We started with a nanobody set against a dehydratase from Hyphomicrobiales. Nothing was assayed: the structures and all effects on binding were computed.

The target: MSFFDDIVIGEPVEIGTHLFTAEEIVRFARAFDPQPFHLDAEAAKASLFGGLCASGWHTTAVFMKLNVAFMAATAARRAAEGLDEPQWGPSPGVRNIKWLRPVYAGDRITYRTTATAKRLSQRRHGWAVIDSHVDAETQDGKAALGFDASVFLRTA

Our starting binder: EVQLVESGGGVVQPGRSLRLSCAASGFPIRYYFMHWVRQAPGKGLEWIGNILNARLIYYNPSLKSLVTISRDDSTNTLYLQMNSLRAEDTAIYYCARSDVPVIGGVEGLDYWGKGTLVTVSS

I'll number each chain sequentially, without an antibody scheme. The binder's CDR1 and CDR2 lay along a target helix, with Y31 against target A76, R77 and A80, F33 against A69 and A73, L52 against A72 and A73, and Y58 against K65. In CDR3, V100, P101 and I103 spanned that helix and a neighbouring strand, making backbone hydrogen bonds to target T17 and L19. We compared each mutant with the best design so far, which I'll call the reference.

## Mutant 1: Y32W+S98Q

After Y32W+S98Q, the binder was predicted to bind far more loosely. Its Y32 had only grazed target R77, and S98 had no lasting contact. The mutant could not be placed reliably on the target. Both replacements were larger and may have crowded the loops, but we couldn't blame either alone.

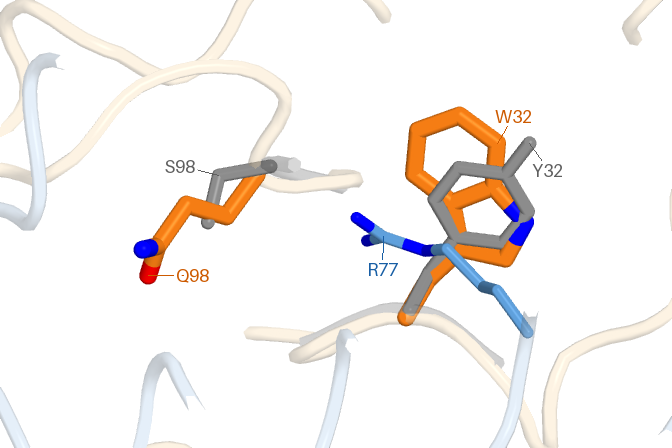
Y32W+S98Q overlaid on the reference pose near target R77, with old side chains gray, new ones orange and target residues blue. Here and below, any dashes link polar atoms that lie close in one sampled model; the text counts only contacts that most of the models share.

## Mutant 2: Y31F

The Y31F mutant was one to drop, with far worse predicted binding. The tyrosine had rested on target A76, R77 and A80, with a backbone hydrogen bond to R77. Phenylalanine lacked only the hydroxyl, yet no dependable pose emerged. The contacts didn't explain so large an effect.

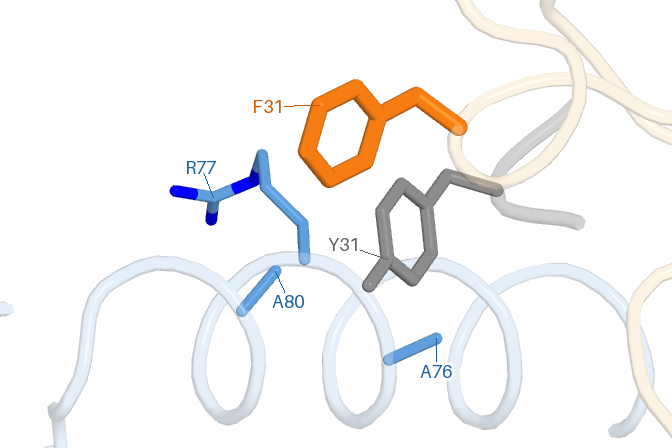
Y31F beside target A76, R77 and A80.

## Mutant 3: D99P

The binder bearing D99P was expected to stick better than the reference, and it took over that role. This CDR3 position made a backbone hydrogen bond to target R77 both before and after, so no new contact accounted for the gain. Proline restricts the backbone, and it may have steadied the loop in its binding shape.

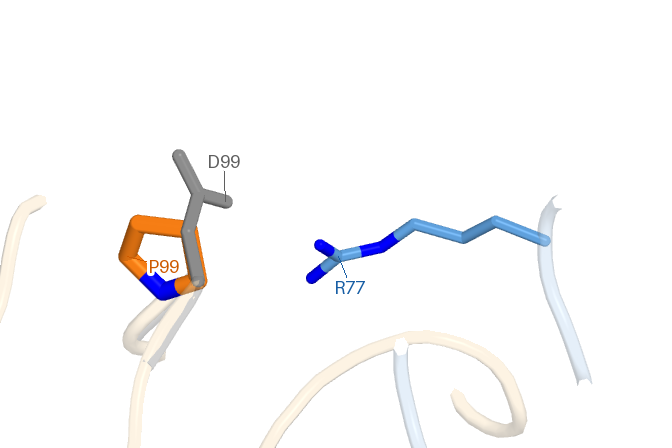
D99P beside target R77.

## Mutant 4: G104M

When we put G104M into the binder, computed affinity fell. The CDR3 glycine had just brushed target L19, whereas methionine pressed against L19 and E24. So you can add contact and still lose ground. Perhaps the loop needed glycine's flexibility, or a greasy side chain suited the acidic E24 poorly.

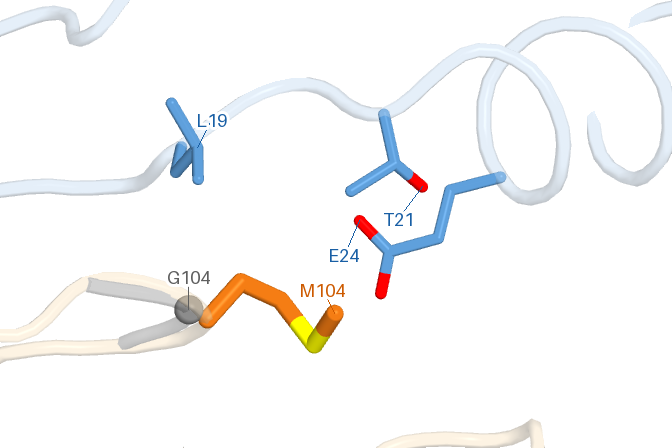
G104M with target L19, T21 and E24.

## Mutant 5: V102T

After V102T, the modelled binding was far looser. Valine and threonine each made only glancing contact with target T17, which left the loss unexplained. One possibility was that trading a methyl for a hydroxyl unsettled CDR3 between P101 and I103, the residues hydrogen-bonded to the target strand.

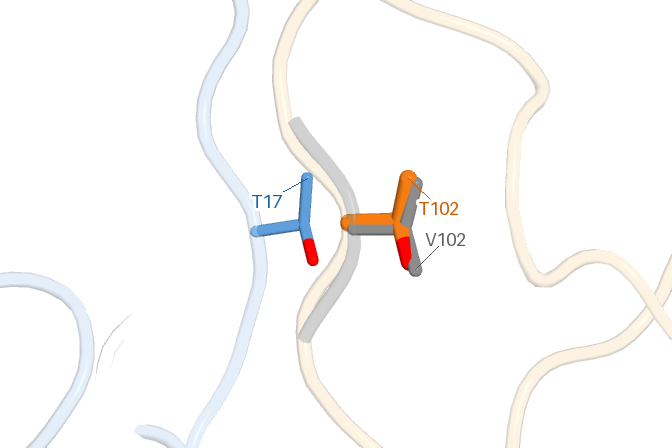
V102T next to target T17.

## Mutant 6: Y31H+L52F

We dropped the Y31H+L52F mutant, which was predicted to bind far worse. Binder Y31 and L52 had covered adjoining parts of the target helix, from A72 to A80, and the mutant found no convincing pose. Histidine was more polar and phenylalanine bulkier than what they replaced, and either might have disturbed that fit.

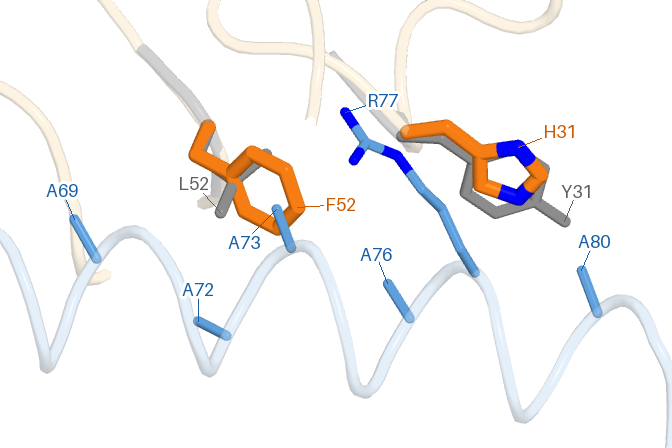
Y31H+L52F overlaid on the reference pose, with target A69, A72, A73, A76, R77 and A80.

## Mutant 7: L56F

The binder bearing L56F was predicted to hold the target better, and it became the reference, with D99P retained. In CDR2, leucine had reached target A69, while phenylalanine spread across V68, A69 and A72. The broad ring probably covered more of this nonpolar patch, shielding it from water.

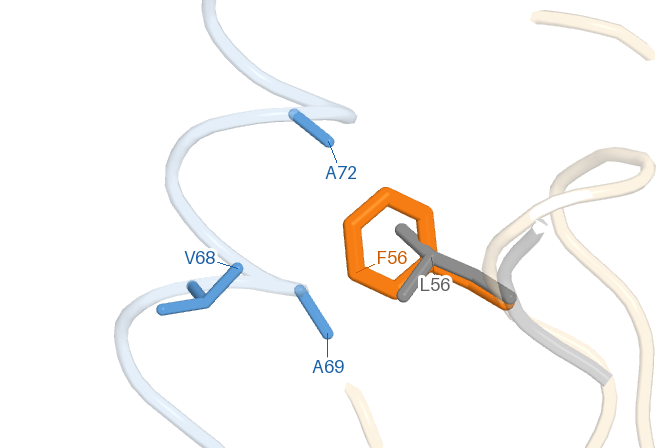
L56F against target V68, A69 and A72.

## Mutant 8: Y31D+P99G

When we introduced Y31D+P99G, predicted affinity fell sharply. Both binder positions had made backbone hydrogen bonds to target R77, and afterwards there was no trustworthy pose to inspect. Aspartate brought charge to an alanine-rich surface, and glycine could have loosened CDR3, but we couldn't separate those effects.

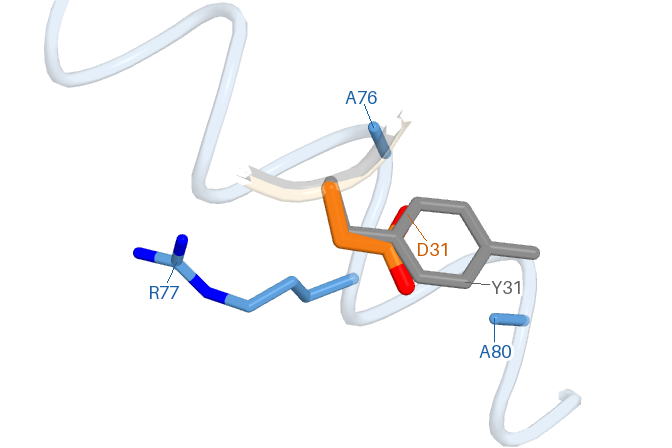
Y31D overlaid on the reference pose near target A76, R77 and A80.

## Mutant 9: P101F

After P101F, the binder was expected to bind much more loosely. Its proline had nestled among target I15, G16, L66, A69 and F70 while pairing backbone to backbone with T17. With phenylalanine, the binder's placement became uncertain. My reading is that the ring didn't fit the space between strand and helix.

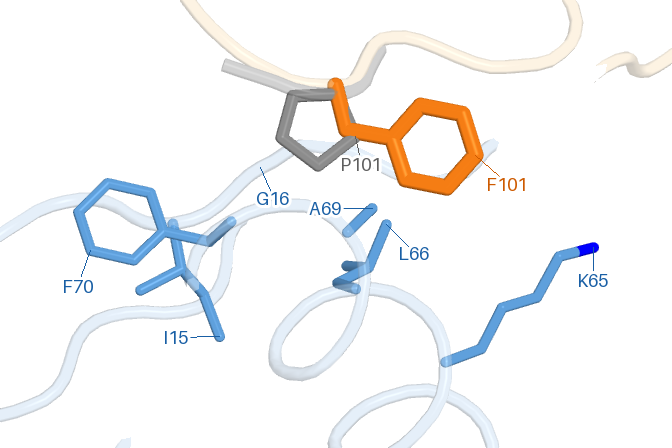
P101F among target I15, G16, K65, L66, A69 and F70.

## Mutant 10: Y31A+Y58N

The Y31A+Y58N mutant was a keeper, with better predicted binding, so both mutations joined the reference. Alanine gave up target A80 but still lay against A76 and R77 and kept the backbone hydrogen bond. Asparagine replaced tyrosine's packing against target K65 with a hydrogen bond, a natural pairing for an amide and a lysine. Meanwhile, binder F56 lost its contact with target A72.

Neither mutation was tried alone, so the credit went to the pair. In this setting, at least, binder position 31 could do without a ring.

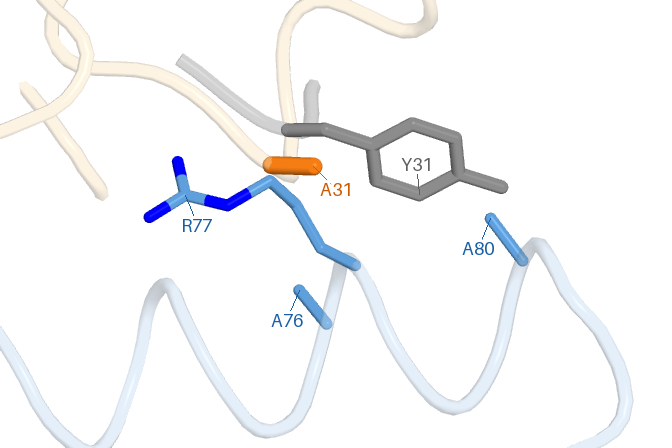
Y31A beside target A76, R77 and A80.

## Mutant 11: R30I

The binder bearing R30I was computed to stick about as well as the reference, which stayed unchanged. The CDR1 arginine had skimmed target A76 and A80, and isoleucine skimmed only A76. At this edge of the interface, neither seemed to contribute much.

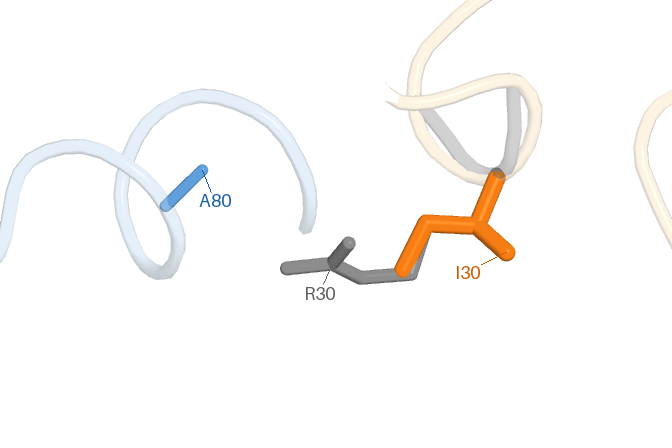
R30I near target A80.

## Mutant 12: R30K+L52D

When we put in R30K+L52D, modelled affinity dropped steeply. Lysine stayed peripheral, just touching target A76. Leucine had covered target A69, A72 and A73, but aspartate scarcely reached A69. Binder F56 also came off A69, while binder N53 settled against A72. I'd suspect the cost of placing a charge against alanines, although L52D was never isolated.

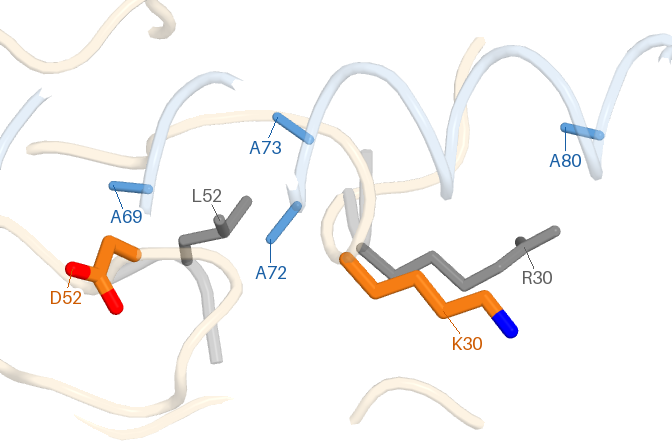
R30K+L52D with target A69, A72, A73 and A80.

## Mutant 13: N53D

After N53D, the binder was predicted to bind more loosely. The CDR2 asparagine had lightly touched target A72, and aspartate held no consistent contact. The two are nearly the same shape, so the likely trouble was the added charge beside a nonpolar stretch of helix.

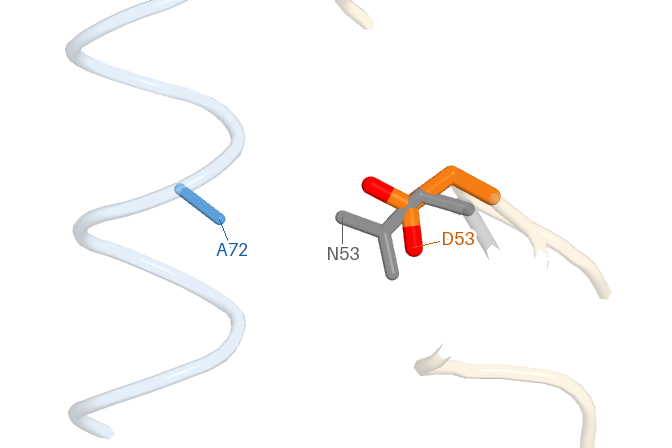
N53D near target A72.

## Mutant 14: L52I+P101N

The L52I+P101N mutant was dropped, its computed binding far worse. Of leucine's target partners, isoleucine kept only A73. Asparagine preserved the backbone bond to target T17 and the contact with L66, but lost I15, G16, A69 and F70. Packing thinned at both sites, and the surviving hydrogen bond apparently wasn't enough.

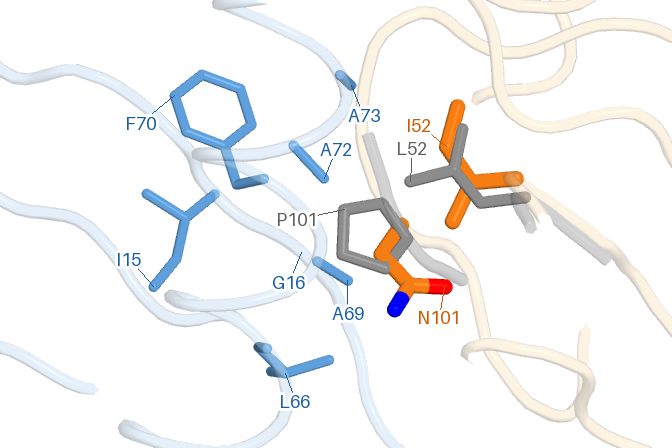
L52I+P101N with target I15, G16, L66, A69, F70, A72 and A73.

## Mutant 15: A31L+P101I

The binder bearing A31L+P101I was expected to stick far worse than the reference. Leucine added contact with target A80. Isoleucine kept target T17, L66 and A69 but lost I15, G16 and F70. Elsewhere, binder F56 and I103 gained target A72 and K65 respectively, while binder Y32 lost R77. Removing proline's compact ring seemed the likelier cause, given the other mutations at 101, though A31L could have contributed.

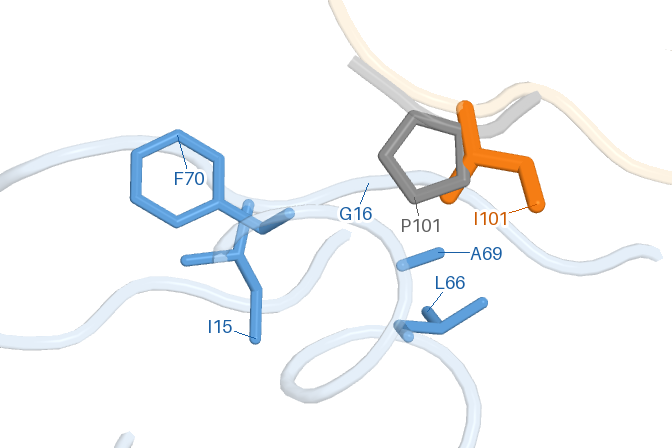
P101I among target I15, G16, L66, A69 and F70.

## The design and its lessons

The best design was mutant 10, carrying Y31A+L56F+Y58N+D99P, and its predicted binding was far better than the start's.

Its sequence: EVQLVESGGGVVQPGRSLRLSCAASGFPIRAYFMHWVRQAPGKGLEWIGNILNARFINYNPSLKSLVTISRDDSTNTLYLQMNSLRAEDTAIYYCARSPVPVIGGVEGLDYWGKGTLVTVSS

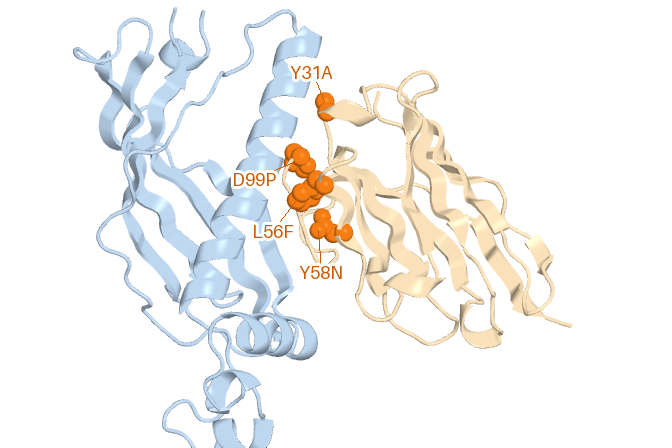
The whole final complex, with the target pale blue, the binder pale orange and the side chains that differ from the start as orange spheres.

So what did this target want? The predictions favored a CDR3 whose P101 and I103 paired with the backbone of target T17 and L19, while V100 and P101 packed between strand and helix. They preferred proline at 99, valine at 102 and glycine at 104. In the confidently modelled final interface, binder E107 also formed a salt bridge with target R108.

Along the helix, they favored nonpolar cover for the target's alanines, supplied by binder F33, L52 and F56. They also favored, as a pair, a small A31 against target A76 and R77 and a hydrogen-bonding N58 at target K65.

They argued against replacing binder P101, putting a hydroxyl at 102, methionine at 104, phenylalanine at 31 or negative charge at 53. On the weaker evidence of paired mutations, they also discouraged replacing L52, putting histidine or aspartate at 31, and enlarging 32 and 98 together.